# Redesigning an Antibody Fv Against a STAS-like Domain

The target is a STAS-like domain-containing protein from Veillonella.

Target sequence: MPLKQWRNEETVILDFSHAITATHSFLTALLADPIKILGLKSYKQIKIIGANETIRTIIDFVFDTYTN

Starting antibody Fv, VH then VL, each chain numbered sequentially from its first residue: VH: EVKLEESGGGLVQPGGSMKLSCAASGFRHLRLYVDWVRQSPEKGLEWVAEIIMTIKQAATNYAESVKGRFTISRDDSRSVVYLQMNNLKPEDTGIYYCTGSFFEYWGQGTTLTVSS VL: DIVLTQSPASLAVSLGQRATISCRASESLKNGDIDYLNWFQQKAGQPPKFLIYASSNRLSGVPARFSGSGSGTDFSLIIHPVEEDDTAVYFCQQDKTDPQTFGGGTKLEIK

Here is the predicted structure of the unmutated complex.
């Protein structure tokens, strides 16, 4: 489902407004494959909204890891 | 705390140049994807340029009205984003904002006036 | 480019009443199941503040008296009940198709 949606140029919005914490392994499992497929487009097609500083730091690391 | 701060605006004559800075602090994602948006009474809010910055590469895009005249870039630390504006026209006049995280964070704006 | 047309250009609403602001897009903002229409508030002398994403979803910290509705090409921002603090210009914005574009704004005054 996610791969078909990404290839059809649909974007997804991930709202972290109610998340206090998330593990590195959880965020990697959620984001790594979509990021690998989309490359730099992932920054615009995976819209991260409402994440706190801790979660955003991990998300930034995951994006850097899998877009390179 | 996340903070964005623009600087470098002022008065410039048509055909002149100006360089704006956007200092970003707080978290890394904000420094990885930054937009410039300008605001004027005549045209309202107008997206100008974006930069996506990774460790190895950067991708940039521009509004058609500024393409070839404006260049967005970053410093080596990725803490500051620049907007180099050349061959300025009166219609470039406005308040310039840097913004991040899909418009969740905005600086205070810096004013550019292009007039004789 | 997608043109967003807001109406009215300005309105005055009594304290405690309902304000309704329209935004019409020149083409559908729907991509999959999502309408890529956002709403922003701008108070005098301040940058825009993000209120609502994807037509109807409030960002954290936005009061429940702000609601968004609509789909496709027709969207509304509803403020009910209107409070003194709501005096501002309200903008719609689309992020479905590059370049991102904004509506012309609607000025809300409390009479």
């Amino acid at each position: 489902m996610p791969l078909k949606q990404w290839r059809n140029e649909e974007t997804v919005i991930l709202d972290f407004s109610h998340a206090i914490t998330a593990t590195h392994s959880f965020l990697t499992a959620l984001l790594a494959d979509p990021i690998k497929i989309l490359g730099l487009k992932s920054y615009k097609q995976i819209k991260i909204i409402g994440a706190n500083e801790t979660i955003r730091t991990i998300i930034d690391f995951v994006f850097d890891t899998y877009t390179n | 705390e996340v903070k964005l701060e623009e600087s470098g605006g002022g008065l410039v004559q048509p055909g002149g140049s100006m360089k704006l800075s956007c200092a970003a602090s707080g978290f890394r994602h904000l420094r990885l994807y930054v937009d410039w948006v300008r605001q004027s009474p005549e045209k309202g809010l107008e997206w100008v340029a974006e930069i996506i910055m990774t460790i190895k590469q950067a991708a940039t895009n521009y509004a058609e009205s500024v393409k070839g005249r404006f260049t967005i870039s970053r410093d080596d630390s990725r803490s500051v984003v620049y907007l180099q504006m050349n061959n300025l026209k009166p219609e470039d006049t406005g308040i310039y904002y840097c913004t991040g995280s899909f418009f969740e964070y905005w600086g205070q704006g810096t004013t550019l006036t292009v007039s004789s | 480019d997608i043109v967003l047309t807001q109406s009215p250009a300005s309105l005055a609403v009594s304290l405690g009443q309902r304000a309704t602001i329209s935004c019409r897009a020149s083409e559908s903002l729907k991509n999959g199941d999502i309408d890529y229409l956002n709403w922003f508030q701008q108070k005098a002398g301040q940058p825009p503040k993000f209120l609502i994403y994807a037509s109807s979803n409030r960002l954290s910290g936005v009061p429940a008296r702000f609601s968004g509705s609509g789909s496709g090409t027709d969207f509304s921002l509803i403020i009910h009940p209107v409070e003194e603090d709501d005096t501002a210009v309200y903008f719609c914005q689309q992020d479905k198709t590059d370049p991102q574009t904004f509506g012309g704004g609607t000025k809300l005054e409390i009479k």

Every structure described here was generated by a model, and every effect on binding was predicted by scoring those modelled interfaces; nothing was measured.

## 1. VH R31W

The first trial replaced R31, in CDR-H1 of VH, with tryptophan. The change was predicted likely to be a setback, so the starting design remained the current lead. R31 had no consistent partner on the target, and the model could not place W31 reliably. A positive charge had been exchanged for a bulky aromatic ring, but the contacts do not show why that should cost affinity.

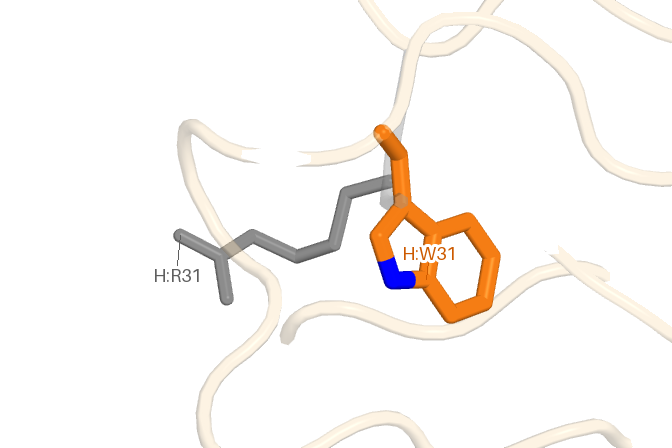
VH R31W laid onto the earlier design's pose, with the old side chain in gray and the new one in orange; no target residue, which would be blue, is close enough to be drawn. Only one of the repeated predictions is pictured each time, with dashes for its possible hydrogen bonds; some don't hold up in repeat predictions, and the text doesn't count them.

## 2. VL L59Y/S60Y

This trial placed two tyrosines side by side in and next to CDR-L2 of VL. Relative to the current lead, L59Y/S60Y was predicted to make an equivalent binder of the target, and it was not carried forward. L59 had packed against I49, a strand residue of the target, while S60 only brushed S17 in a loop. Afterwards Y59 made slight contact with G50, and Y60 packed against S17. A hydrophobic contact was given up and a new loop contact gained, which perhaps offset each other.

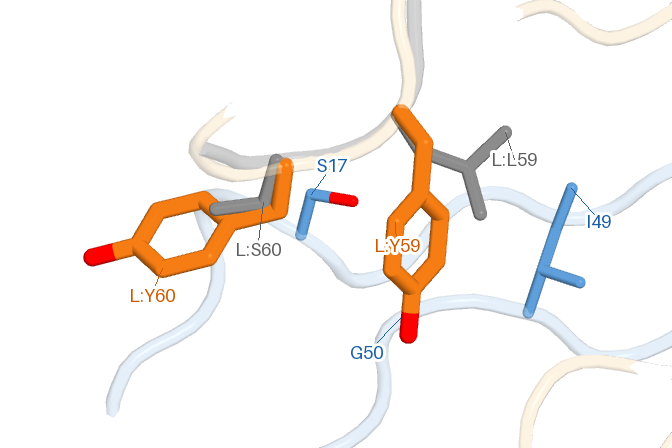
VL L59Y/S60Y beside target residues S17, I49 and G50.

## 3. VH E104N/VL Y36L

Here E104 in CDR-H3 became asparagine and Y36 in CDR-L1 became leucine. Applied to the current lead, the pair was predicted to disfavor binding strongly, and the lead stood. E104 had made a salt bridge with target R56, a side-chain hydrogen bond to the backbone of G50 and a packing contact with I49. Y36 had hydrogen-bonded to T11 and packed on T11 and I13. Neither replacement could be placed with confidence. Asparagine carries no charge to pair with R56, and leucine cannot hydrogen-bond through its side chain, so both changes may have contributed; the trial cannot separate them.

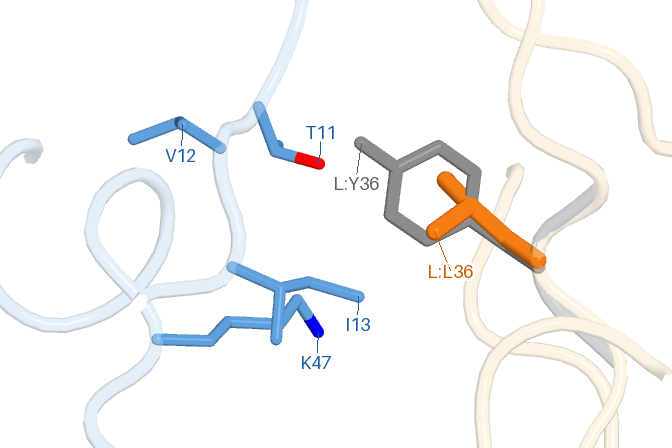
VL Y36L laid onto the earlier design's pose, near target residues T11, V12, I13 and K47.

## 4. VH T54Y/F102Y

Two VH loops changed together: T54 in CDR-H2 and F102 in CDR-H3 both became tyrosine. After T54Y/F102Y, the binder was expected to show a large loss in affinity relative to the current lead, which was kept. T54 had packed on Y43 of a target helix. F102 had lain against K44, I46, K47 and I48, a largely hydrophobic neighborhood. The model found no dependable position for either tyrosine. The added hydroxyl at 102 may suit such surroundings poorly, and the much larger side chain at 54 may crowd Y43, but the pair does not show which mattered.

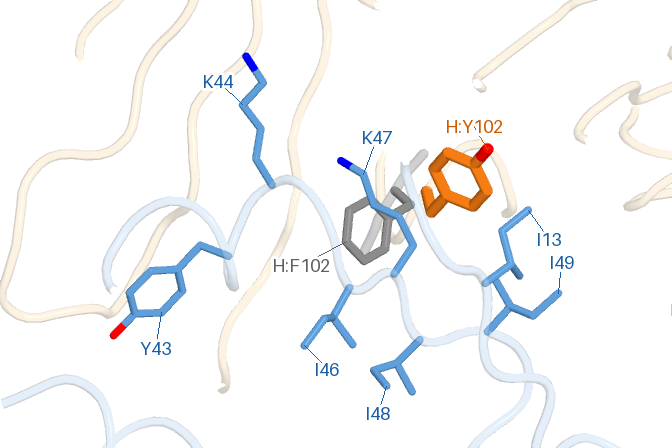
VH F102Y among target residues I13, Y43, K44, I46, K47, I48 and I49.

## 5. VH Y33W/I52W

Y33 in CDR-H1 and I52 in CDR-H2 were both changed to tryptophan. Grafting Y33W/I52W onto the current lead was predicted to loosen its grip on the target severely, and neither change was retained. Y33 had packed on target K44, and I52 on both Y43 and K44, so the two side chains shared one patch of helix. Neither tryptophan settled into a trustworthy position. Two larger side chains may have been too much for that shared space, though the individual effects remain unknown.

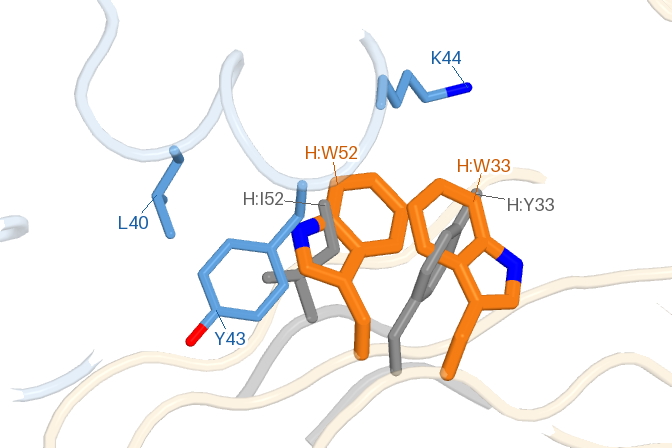
VH Y33W/I52W near target residues L40, Y43 and K44.

## 6. VH Q57V

A single change in CDR-H2 turned Q57 into valine. It was predicted likely to be a setback, leaving the current lead in place. Q57 had packed against L40, on a target helix, whereas V57 had no reliable position in the model. Valine is more hydrophobic, which might seem to suit a leucine neighbor, but it is also shorter and has no polar group. Lost reach or lost polarity could explain the result.

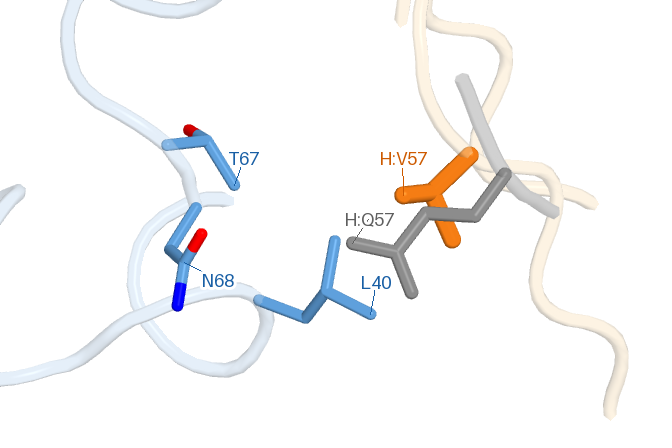
VH Q57V near target residues L40, T67 and N68.

## 7. VH F102W

This trial returned to position 102 in CDR-H3, replacing phenylalanine with tryptophan and changing nothing else. Relative to the current lead, F102W was predicted to make a better binder of the target, and it became the new lead. F102 had packed on K44, I46, K47 and I48; W102 packed on I13, K47 and I49 instead. Elsewhere, VH R78 gained a salt bridge with D64, and VL F50 now packed on I49. The larger aromatic surface probably suits these hydrophobic strand residues.

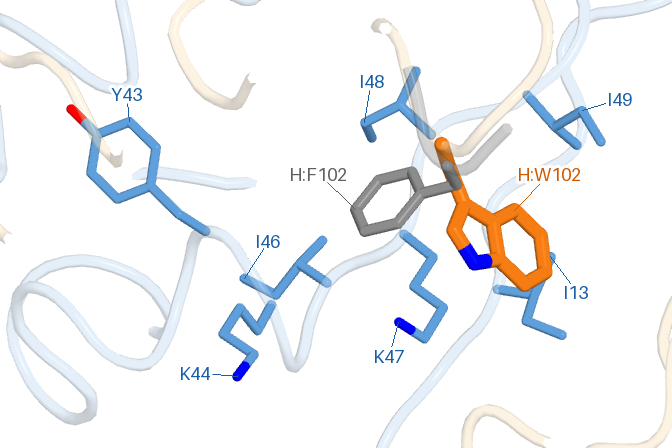
VH F102W among target residues I13, Y43, K44, I46, K47, I48 and I49.

## 8. VH R28S

With W102 in place, R28 in CDR-H1 was changed to serine. Applied to the current lead, R28S was predicted to be binding-neutral, and R28 was kept. In this lead the arginine had no lasting contact with the target, while S28 packed lightly against T57. Since the arginine had formed no consistent contact, there was probably little to lose by shortening it.

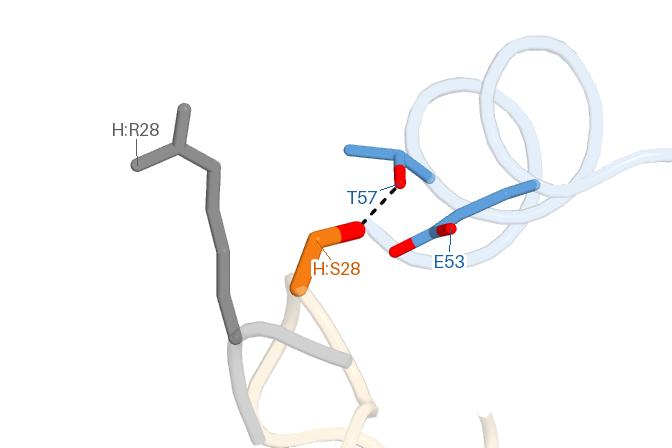
VH R28S near target residues E53 and T57.

## 9. VH R31W

The change from the first trial was now tested on the lead carrying W102. After R31W, the binder was expected to show parity in affinity with the current lead, so R31 stayed. The arginine now packed on target R56, a residue of the same charge. W31 held no consistent contact, while T54 of CDR-H2 picked up packing on D64. Removing the like-charged pair may have balanced the lost packing. The less favorable forecast in the original background suggests that the effect of this change depends on its surroundings.

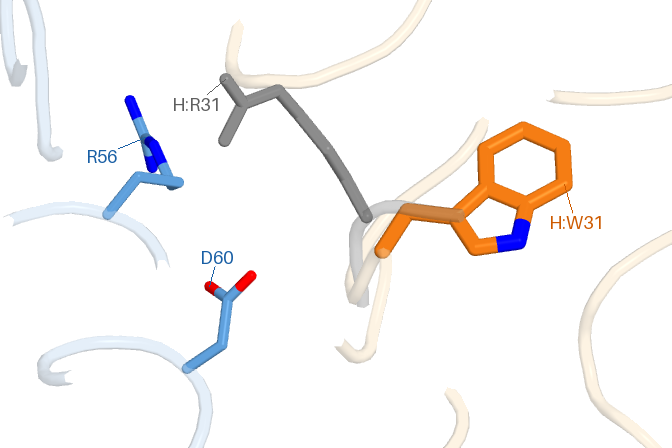
VH R31W near target residues R56 and D60.

## 10. VH T54M/W102Y

T54 in CDR-H2 became methionine, and W102 in CDR-H3 became tyrosine. Grafting T54M/W102Y onto the current lead was predicted to loosen its grip on the target greatly, and both changes were dropped. T54 had packed on Y43, and W102 on I13, K47 and I49. Neither new side chain could be positioned with confidence. Tyrosine offers a smaller, more polar aromatic surface than tryptophan, a plausible handicap beside two isoleucines, but the change at 54 may share the blame.

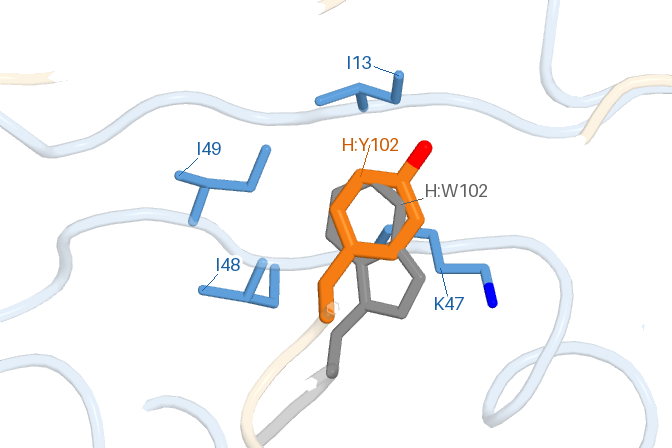
VH W102Y near target residues I13, K47, I48 and I49.

## 11. VH F27W/VL D98Q

F27 in CDR-H1 became tryptophan, while D98 in CDR-L3 became glutamine. The pair was predicted likely to be a setback, and the lead was unchanged. F27 had packed on target E53, but W27 kept no stable contact. D98 had made a salt bridge with K44, which neutral Q98 could only brush. VL Y36 also lost its packing on K47, although VH H29 gained contacts with T57 and D60. The missing charge pair may have contributed, but the two changes were not tested apart.

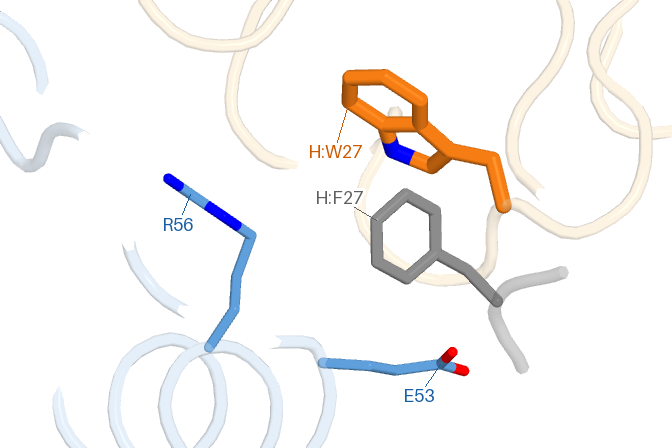
VH F27W near target residues E53 and R56.

## 12. VH L32F/VL L59G

L32 in CDR-H1 became phenylalanine, and L59 in CDR-L2 became glycine. Relative to the current lead, L32F/L59G was predicted to make a poorer binder of the target, and it was not adopted. L32 had packed on Y43 and F63, and L59 on I49; neither replacement kept a steady contact. New contacts from VH E1 to E53 and from H29 to F61 did not rescue the prediction. Glycine has no side chain with which to cover I49, so some hydrophobic contact was probably lost there, while the share due to L32F is unresolved.

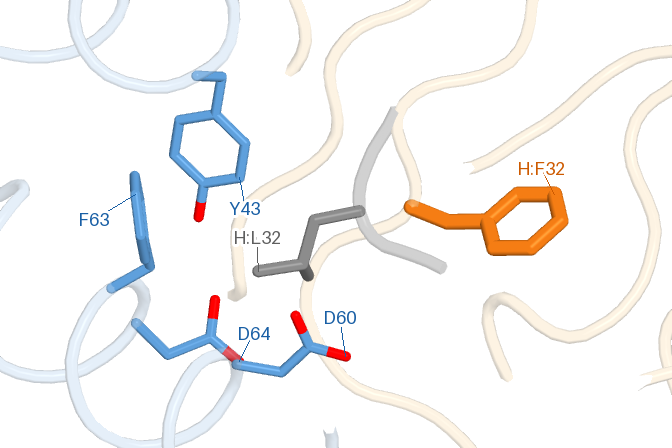
VH L32F near target residues Y43, D60, F63 and D64.

## 13. VH I52L/T54S

Two neighboring CDR-H2 positions changed: I52 to leucine and T54 to serine. Applied to the current lead, I52L/T54S was predicted to favor binding, and both changes were carried forward. I52 had packed on Y43 and K44; L52 kept those contacts and added L40. S54 exchanged the packing of T54 on Y43 for slight contacts with L40, Y43, D64 and T67, while the backbone of M53 gained a hydrogen bond to Y43. Leucine's hydrophobic side chain probably suits L40, though serine may also have helped.

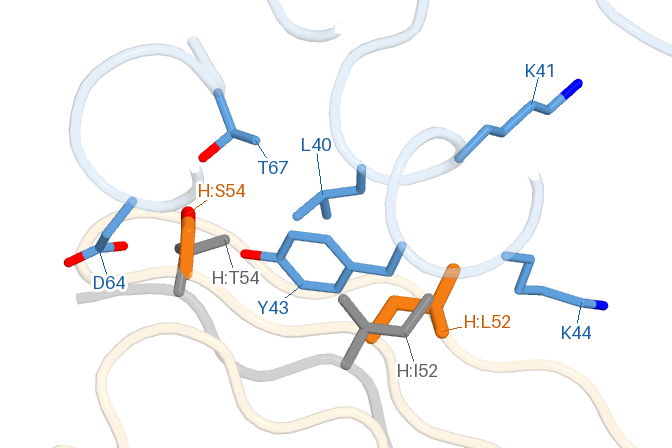
VH I52L/T54S near target residues L40, K41, Y43, K44, D64 and T67.

## 14. VL Y36L/D98R

Y36L reappeared, this time paired with D98R in CDR-L3. After Y36L/D98R, the binder was expected to show a gain in affinity over the current lead, and both changes were kept. Y36 had hydrogen-bonded to T11 and packed on T11, I13 and K47, while L36 packed only on T11. R98 gave up the salt bridge of D98 with K44 and found no steady partner. In compensation, VH D35 formed a salt bridge with K44, and VL N31 packed on E10 and hydrogen-bonded to the backbone of T11. These new polar contacts may outweigh the losses; which change prompted them is unclear.

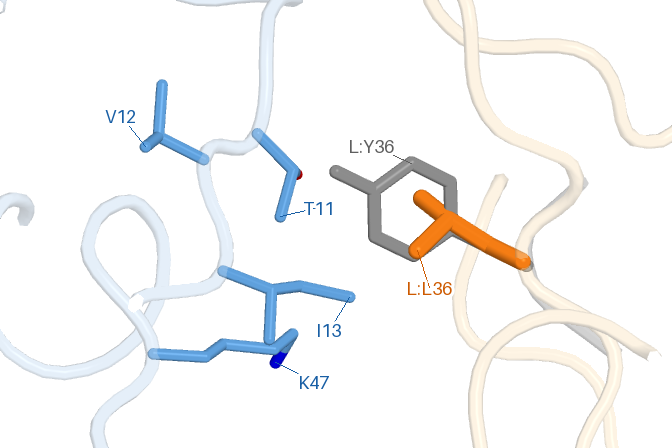
VL Y36L near target residues T11, V12, I13 and K47.

## 15. VH L32K/A58V

L32 in CDR-H1 became lysine, and A58 in CDR-H2 became valine. Grafting L32K/A58V onto the current lead was predicted to loosen its grip on the target, so neither was kept. L32 had packed on Y43, D60 and F63. K32 retained Y43 and F63 and gained a salt bridge with D60. A58 had barely reached L40, and V58 held no stable contact. Elsewhere, hydrogen bonds from the backbone of VH I55 to D64 and from VL N31 to the backbone of E9 disappeared, as did the salt bridge between VH R78 and D64. Those losses may outweigh the one new charge pair.

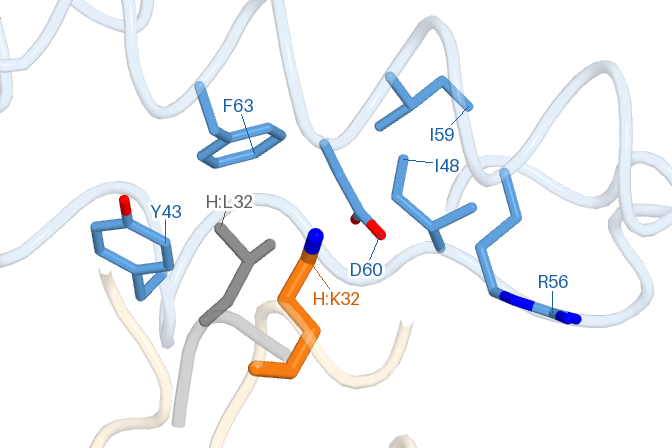
VH L32K near target residues Y43, I48, R56, I59, D60 and F63.

## 16. VH R31W/I55R

R31W was tried once more, now with I55R in CDR-H2. The pair was predicted likely to be a wash, and the current lead stood. R31 had by now formed salt bridges with E53 and D60 despite the nearby like charge of R56; W31 kept no steady contact. R55 preserved the backbone hydrogen bond and packing of I55 on D64, and added a salt bridge with that aspartate. One new charge pair may have offset those lost at 31.

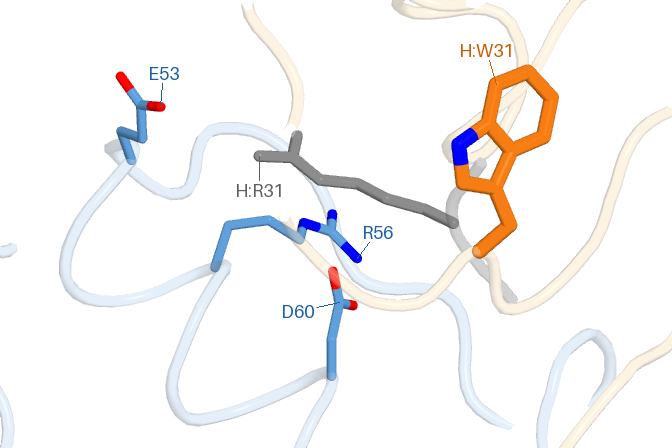
VH R31W near target residues E53, R56 and D60.

## The final design

The best design overall was the lead from trial 14. It carries I52L, T54S and F102W in VH, with Y36L and D98R in VL, and was predicted to bind far better than the starting Fv.

Final design, VH then VL: VH: EVKLEESGGGLVQPGGSMKLSCAASGFRHLRLYVDWVRQSPEKGLEWVAEILMSIKQAATNYAESVKGRFTISRDDSRSVVYLQMNNLKPEDTGIYYCTGSWFEYWGQGTTLTVSS VL: DIVLTQSPASLAVSLGQRATISCRASESLKNGDIDLLNWFQQKAGQPPKFLIYASSNRLSGVPARFSGSGSGTDFSLIIHPVEEDDTAVYFCQQDKTRPQTFGGGTKLEIK

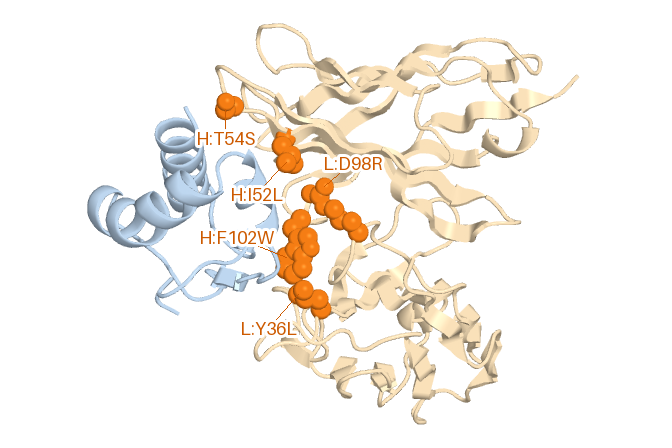
The whole final complex, with the target in pale blue, the binder in pale orange and the side chains that differ from the start as orange spheres.

## What this target wants from a binder

The predictions favor a large, hydrophobic aromatic at VH 102, set against I13, K47 and I49. Tryptophan improved on phenylalanine in a clean single change. Tyrosine appeared only in strongly disfavored pairs, so it is best avoided there, with the caution that position 54 changed both times.

Around the helix bearing L40, Y43 and K44, the predictions favor leucine at VH 52, a small residue at 54, and the original Y33 and Q57. Serine at 54 came with L52, so its own value is unproven. Tyrosine and methionine at 54, and paired tryptophans at 33 and 52, all belonged to poor combinations. Only the case against valine at 57 rests on a single change. Leucine at VH 32, packed on Y43, D60 and F63, also looks worth keeping, since phenylalanine and lysine both fell in losing pairs.

Charge should be matched to the target. Acidic VH residues E50 and D35 answer K44, and R78 answers D64. E104 is a sensible residue to retain for its contacts with I49 and G50, although its replacement was tested only alongside another change. VH 28 tolerated serine, and VH 31 tolerated tryptophan in the later backgrounds but not in the first.

On the light chain, hydrophobic L59 and F50 cover I49, while Y53 reaches I13, D15 and I49. Replacing L59 with tyrosine was neutral alongside S60Y; glycine came in a losing pair. Leucine at 36 and arginine at 98 were favored together, yet Y36L had fared badly beside E104N and D98Q badly beside F27W. They are best treated as a pair that works in this background, not as general rules.